Engineer: The target is a bacterial CoA-binding domain-containing protein, with this sequence: MAEVQHVDEAFETLKNAKVVAVVGISPKPERPSYYTTEKVVKKGKHKIYLVNPRYAGQEIFGIKVLPSLKDVPEPIDIVNVYRNPAHAEEVIKEALEVGAKAVWFQPGAENLEVIEKYKDKIKIIYNACIGVEAGYL

The starting minibinder is: MTPAELAAVGRERLDIGAEIGDRPALIRHFAILNQLSSIDEDGLEGQAEAIFASVAEQSSELLAELRRKLREHRRRRNQ

The two are predicted to dock like this:
């Protein structure tokens, strides 16, 4: 049964994950989605996929940006989300459709009402920053 | 604060988070910074300057707090 994650469980989820798909990545270095993801990539512990239809076809960190989670060619352990909270339900539905193990909303991307609706369907992490947790690896 | 300076602050907060272990104080700052992540996605490019200015103001207020906590943490570690 899926559960709402606390900060300590966030680190264990990241530590045990292999594949992370980042949704809402920006190619602009000043965006949090860029510099936070850059830290995770540099740790070298995860296979990283980047997803953003706006930037599909571009390369960031030497990784081609994909238009959809459906285009990720292997099972996803963590869908890491940098989108406006208005899109939280859309992302969870896509994650469920592709069979992702967990959705990790970056601080400020979560929608608590939506999380309550889906918490028993998929593992959801919020109130934690993947870049901070990667610093403990 | 310029966009480059704000990004430097964001990167600093990632490193400080690992050092001090005070995740709750940092999460509030990241939530403020993460408002920038939606600009490109939601068609907010015409509002980018205003959004940056608002984020920079909120970030500056919280940055002083974070830097005090880091100095306090480092003093305790060095004792």
């Amino acid at each position: 049964m899926a559960e709402v994650q606390h900060v300590d469980e966030a680190f264990e989820t990241l530590k045990n994950a292999k594949v992370v798909a980042v949704v809402g990545i920006s190619p602009k270095p000043e965006r949090p989605s860029y510099y936070t993801t850059e830290k995770v990539v540099k740790k070298g512990k995860h296979k990283i996929y980047l997803v953003n239809p706006r930037y599909a076809g571009q390369e960031i960190f030497g990784i081609k940006v994909l238009p959809s989670l459906k285009d990720v060619p292997e099972p996803i352990d963590i869908v890491n989300v940098y989108r406006n909270p208005a899109h939280a339900e859309e992302v969870i539905k896509e994650a469920l459709e592709v069979g992702a193990k967990a959705v990790w909303f970056q601080p400020g991307a979560e929608n608590l009402e939506v999380i309550e609706k889906y918490k028993d369907k998929i593992k959801i992490i919020y109130n934690a920053c993947i870049g901070v947790e990667a610093g403990y690896l | 604060m310029t966009p480059a300076e704000l990004a430097a602050v964001g990167r600093e907060r990632l490193d400080i988070g690992a050092e001090i272990g005070d995740r709750p104080a940092l999460i509030r700052h990241f939530a403020i910074l993460n408002q920038l992540s939606s600009i490109d996605e939601d068609g907010l490019e015409g509002q980018a300057e205003a959004i940056f200015a608002s984020v920079a103001e909120q970030s500056s207020e919280l940055l002083a707090e974070l830097r005090r906590k880091l100095r306090e943490h480092r003093r305790r570690r060095n004792q």

Analyst: Every structure and binding effect discussed here is a computational prediction, not a measurement.

Engineer: What does E45W do, in the loop after the binder's second helix?

Analyst: It ranks worse, so the starting design stays the running best. The binder's E45 forms a salt bridge with the target's R54, which uncharged tryptophan cannot replace. Losing that pairing may be the cause, but the candidate's placement is too uncertain to show what the tryptophan does.

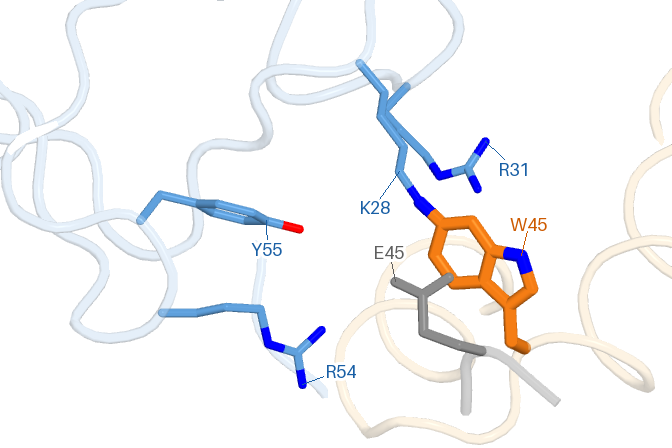
E45W is shown near target K28, R31, R54 and Y55, with the old side chain gray, the new one orange and the target's residues blue. Here and below, any dashes link polar atoms that lie close in one sampled model; the text follows the consensus of the predictions, so the two can differ.

Engineer: And G10W, in the first helix?

Analyst: That is predicted to impair binding and is dropped. The binder's G10 only grazes the target's Y35. Glycine has no side chain, so a large indole ring may not fit in its place, though there is no reliable model of the complex to confirm a clash.

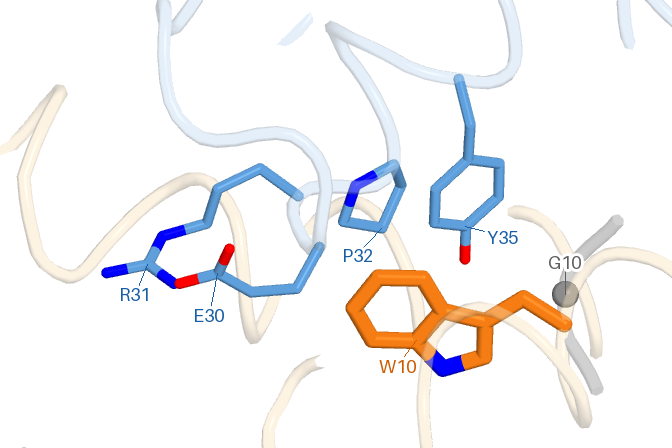
G10W is overlaid on the earlier design's pose, beside target E30, R31, P32 and Y35.

Engineer: How does L36Q fare, in the second helix?

Analyst: It is a predicted loss, and leucine stays. The binder's L36 rests against target P32, while its backbone hydrogen-bonds to target R31. A polar amide probably suits the proline ring less well than leucine does, but the glutamine's own contacts are unresolved.

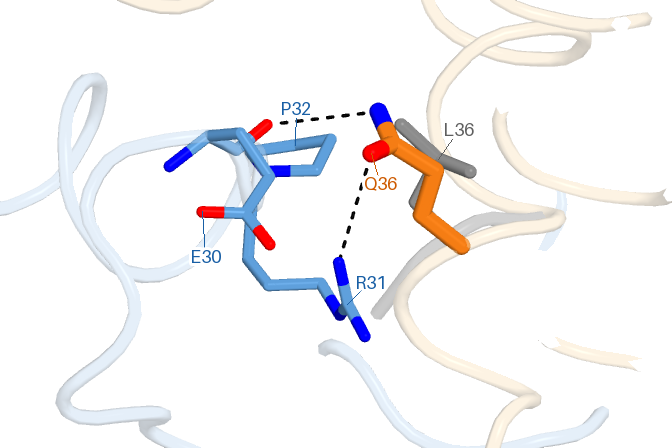
L36Q is shown with target E30, R31 and P32.

Engineer: What about L14K, in the first helix?

Analyst: It ranks far worse and is discarded. The binder's L14 nestles among target Y35, T36, K39 and G131, with a backbone hydrogen bond to that K39. The candidate cannot be placed with confidence. My inference is that lysine brings a charge into a snug packing site, next to a target residue that is already positive.

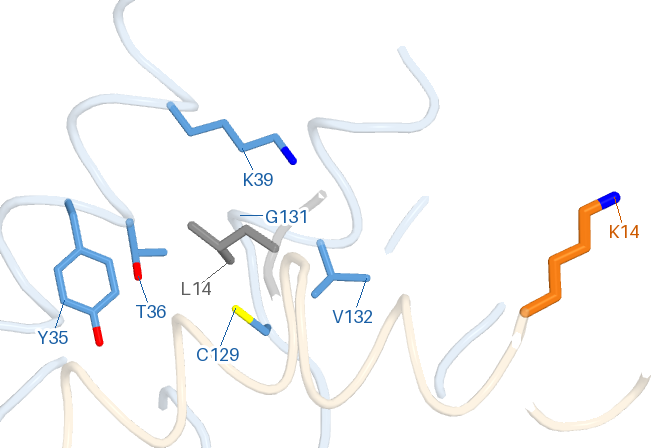
L14K is overlaid on the earlier design's pose, among target Y35, T36, K39, C129, G131 and V132.

Engineer: What happens with S38P, in the second helix?

Analyst: The modelled interaction gets much weaker, so the starting design stands. The binder's S38 has only marginal contact with target N84, leaving little to lose directly. Proline lacks a backbone amide hydrogen and may distort the helix, although no dependable arrangement emerges for this candidate.

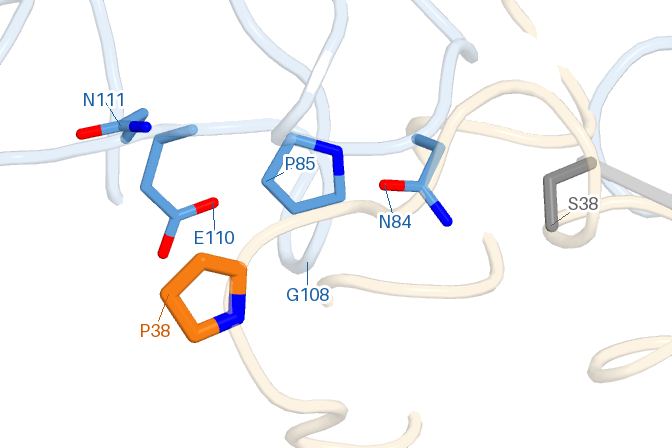
S38P is overlaid on the earlier design's pose, near target N84, P85, G108, E110 and N111.

Engineer: And its neighbour in the helix, with S37G?

Analyst: That ranks better and becomes the running best. The serine just brushes target Y82, and the glycine makes no lasting contact. Elsewhere, binder P3 leaves target E30, and binder D42 loses its hydrogen bond to target H87. These contacts do not explain the gain.

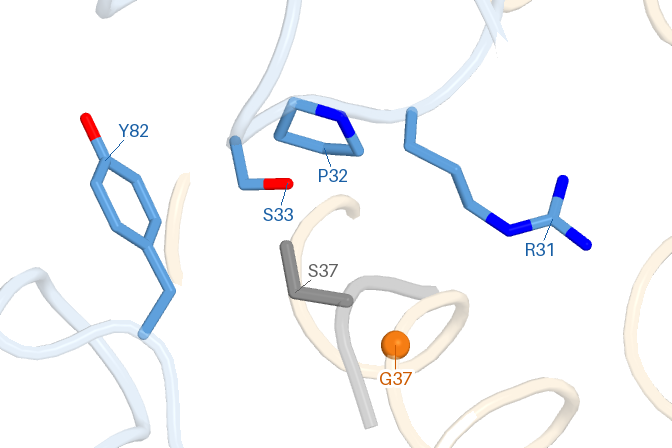
S37G is shown with target R31, P32, S33 and Y82.

Engineer: With G37 in the binder, what does S38R do?

Analyst: It gives a large predicted gain and is carried forward. Where serine hardly reaches target N84, arginine hydrogen-bonds to the backbone of target G108. The target's R54 also changes partners, losing its salt bridge with binder E45 and gaining a hydrogen bond to the backbone of binder E41. Arginine plausibly supplies reach that serine lacks while, unlike proline, suiting a helix.

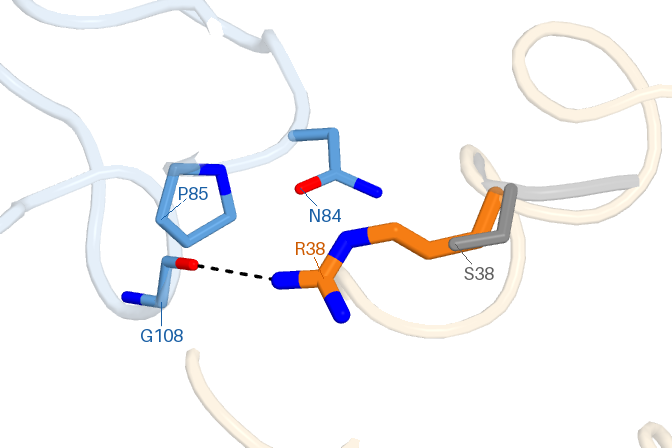
S38R is shown with target N84, P85 and G108.

Engineer: How about S59A, in the third helix?

Analyst: It ranks far worse, so serine is retained. Neither residue has a persistent contact with the target. The salt bridge from binder E45 to target R54 returns, while packing is lost between binder I27 and target C129 and between binder L36 and target P32. The effect appears indirect, and the contacts do not reveal how it arises.

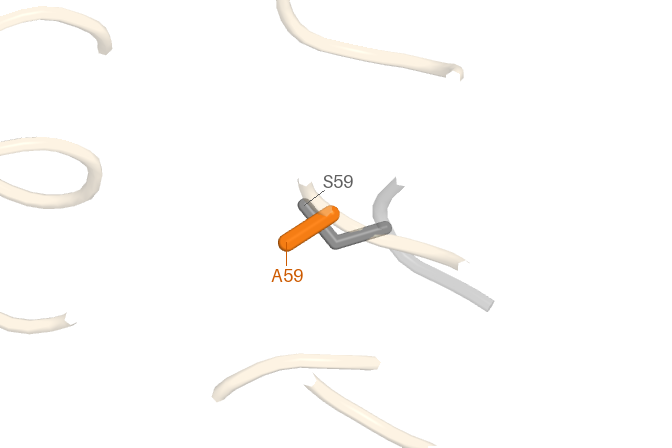
S59A is shown with no target residue close enough to be drawn.

Engineer: What comes of R13S, in the first helix?

Analyst: It is predicted to improve binding and joins S37G and S38R in the running best. Neither arginine nor serine engages the target steadily here. The backbone of binder G21 gains a hydrogen bond to target Y136, while binder L14 and F30 lose their packing against target T36 and V132, respectively. A small resettling of the binder is possible, but the cause is unclear.

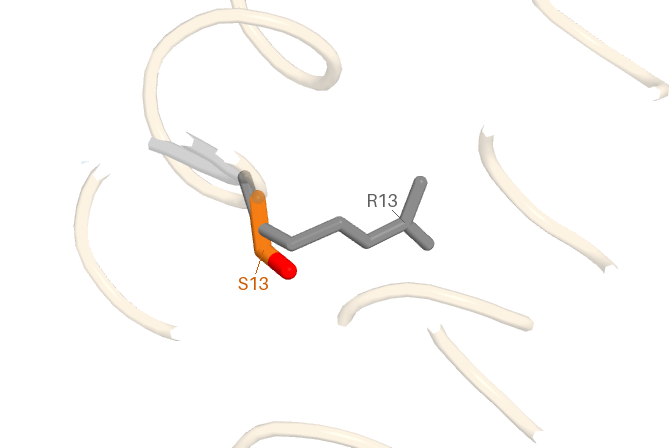
R13S is shown with no target residue near enough to appear.

Engineer: Further along that helix, what about A18N?

Analyst: The modelled interaction gets weaker, and alanine stays. Both residues lie against target G135, and asparagine adds hydrogen bonds to target K39 and the backbone of target V132. Binder N34 also gains contact with target P32. However, binder G21 loses its bond to target Y136, and binder R38 lets go of target N84 and G108. The new local bonds seem not to repay those losses.

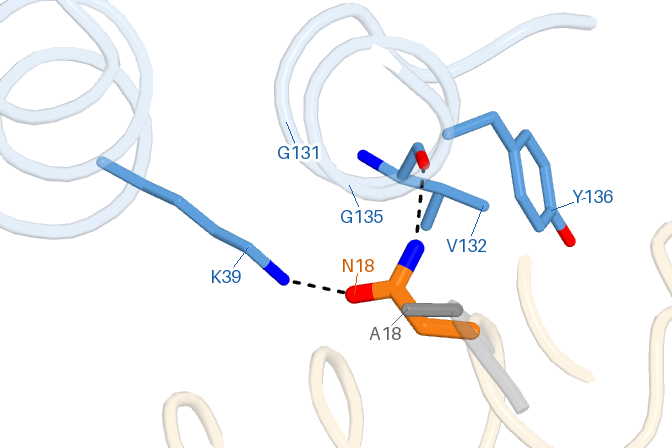
A18N is shown with target K39, G131, V132, G135 and Y136.

Engineer: What does N34R do, in the second helix?

Analyst: It brings a large predicted loss and is not kept. The binder's N34 hydrogen-bonds to the backbone of target P107, whereas arginine lies against target N84 and the binder shifts. Contacts change along the first helix too, with binder A7 moving from target Y35 to P29 and binder L14 trading target G131 for T36. The short amide probably fits a backbone contact that arginine overshoots.

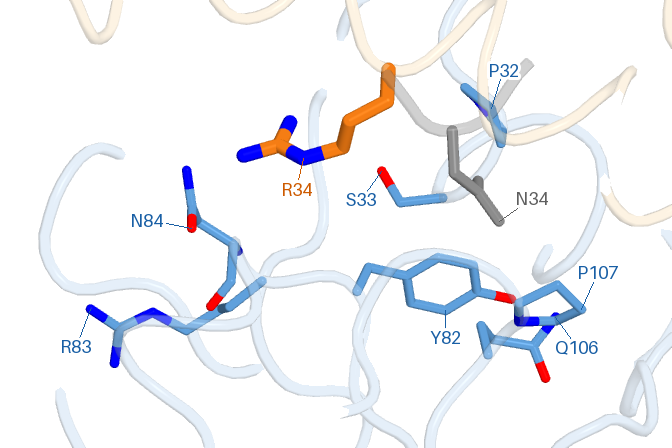
N34R is shown with target P32, S33, Y82, R83, N84, Q106 and P107.

Engineer: And A7W, early in the first helix?

Analyst: That ranks far worse, leaving the running best unchanged. Alanine fits against target E30 and Y35, and tryptophan keeps only the tyrosine. Binder L36 gains packing with target R31, but binder R11 loses both its contact with target Y35 and its salt bridge to target E38, and binder L14 comes off target K39. The bulky ring may wedge the helix away from the surface.

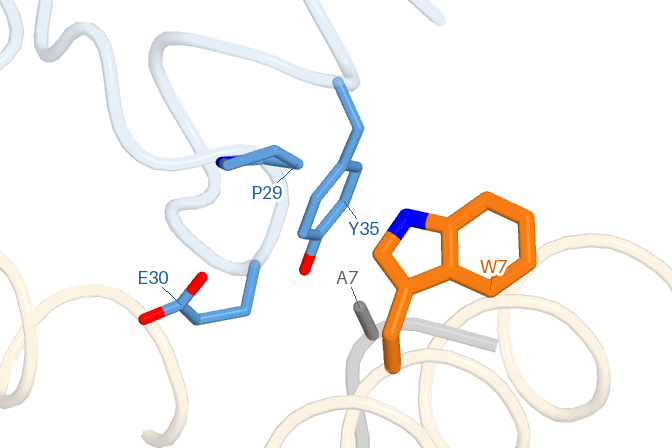
A7W is shown with target P29, E30 and Y35.

Engineer: How does L33M fare, in the second helix?

Analyst: The modelled interaction gets stronger, and the substitution enters the running best. Leucine only skims target P32 and Y35, while methionine settles against both, probably because its longer, flexible chain can reach their rings. Binder L6, A7 and L14 gain packing with target E30, P29 and T36, respectively. In exchange, binder P3 leaves target E30, binder A7 leaves target Y35, and binder R11 loses its salt bridge to target E38.

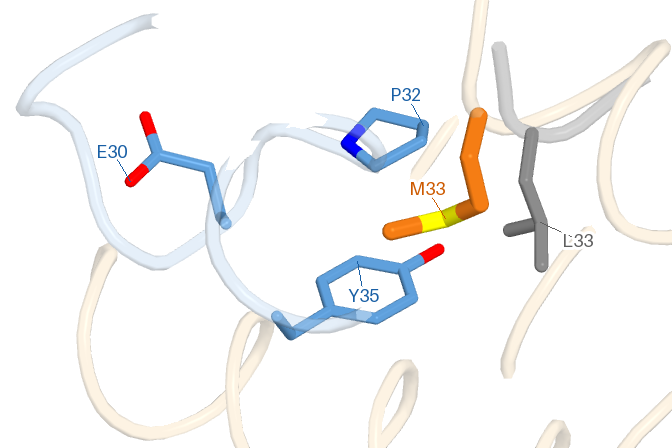
L33M is shown with target E30, P32 and Y35.

Engineer: One turn further on, what about L36W?

Analyst: It is predicted to impair binding greatly, so leucine remains. In the running best, binder L36 lies against target E30 and R31. Tryptophan keeps the packing and backbone hydrogen bond with that arginine but loses the glutamate. The contacts that binder L6, A7 and L14 gain with L33M also disappear, and some earlier ones return. Since glutamine ranks worse too, the position seems to prefer a medium-sized nonpolar side chain.

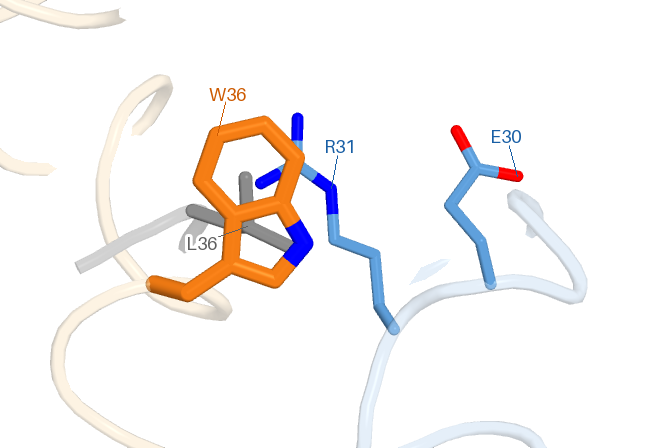
L36W is shown with target E30 and R31.

Engineer: Back in the first helix, what does G10A do?

Analyst: It ranks about the same, and the running best keeps glycine. Alanine turns a glancing contact with target Y35 into real packing. Binder H29 also meets that tyrosine and binder R11 regains its salt bridge to target E38, while binder L14 loses target T36. Taken with G10W, this suggests room for a methyl group but not for a large ring.

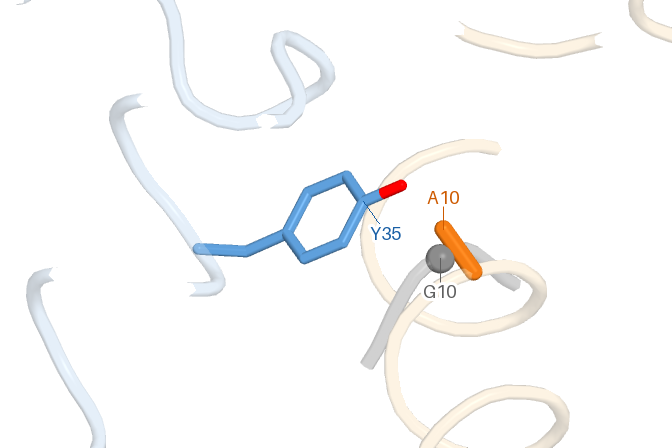
G10A is shown with target Y35.

Engineer: And R11M, next to it?

Analyst: That is a predicted loss, so arginine stays. The binder's R11 leans on target Y35, and methionine keeps that contact while adding target K39. Yet binder A7 comes away from target E30, and binder D42 loses its hydrogen bond to target N84. Arginine's charge may help near target E38, but the running best lacks that salt bridge, so this reading is tentative.

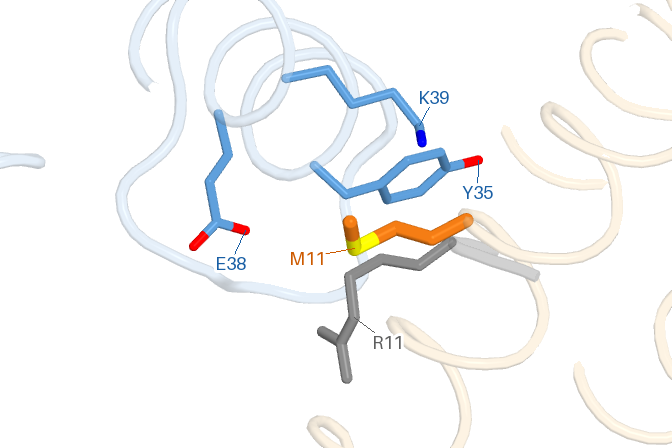
R11M is shown with target Y35, E38 and K39.

Engineer: Which design is best overall?

Analyst: The one carrying R13S, L33M, S37G and S38R. It ranks far better than the start, and its interface is predicted with confidence. Its sequence is: MTPAELAAVGRESLDIGAEIGDRPALIRHFAIMNQLGRIDEDGLEGQAEAIFASVAEQSSELLAELRRKLREHRRRRNQ

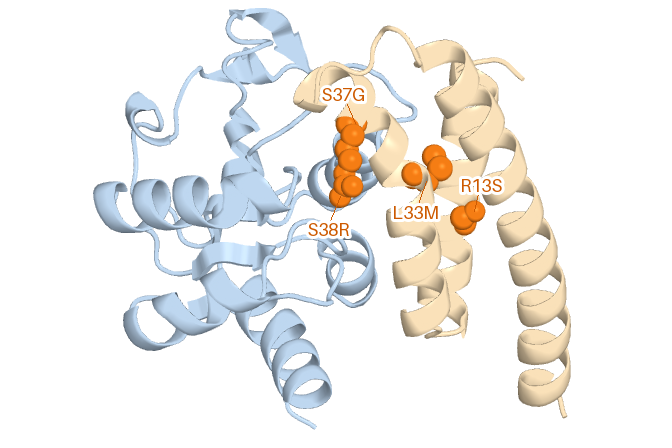
The final complex has the target in pale blue and the binder in pale orange, with side chains that differ from the start as orange spheres.

Engineer: So what does this target want from a binder?

Analyst: The predictions favor close packing around the target's P32 and Y35, with polar and charged contacts nearby. On the binder's first helix, that means a small A7 against target P29 and E30, glycine or alanine at position 10, R11 against target Y35, a nonpolar L14 among target Y35, T36 and K39, and a compact A18 by target V132.

On the second helix, they favor a flexible M33 against target P32 and Y35, a short polar N34 bonded to the backbone of target P107, and a medium-sized nonpolar L36 by target E30 and R31. Arginine at binder position 38 gives the largest predicted gain, though its bond to target G108 is not among the final model's main contacts. Binder G37 and S13 are also favored, without a clear structural reason.

Other binder residues support the modelled interface but are untested by substitution. F30 rests on target P32, P107 and C129. Among the acidic residues, D15 pairs with target K39, D40 with target K28 and R31, and E41 with target R83.

In the binder, the predictions argue against tryptophan at positions 7, 10, 36 and 45, lysine at 14, glutamine at 36, arginine at 34 and proline at 38. They also disfavor A18N and R11M, which add local contacts while losing others, and S59A, even though it lies away from the target.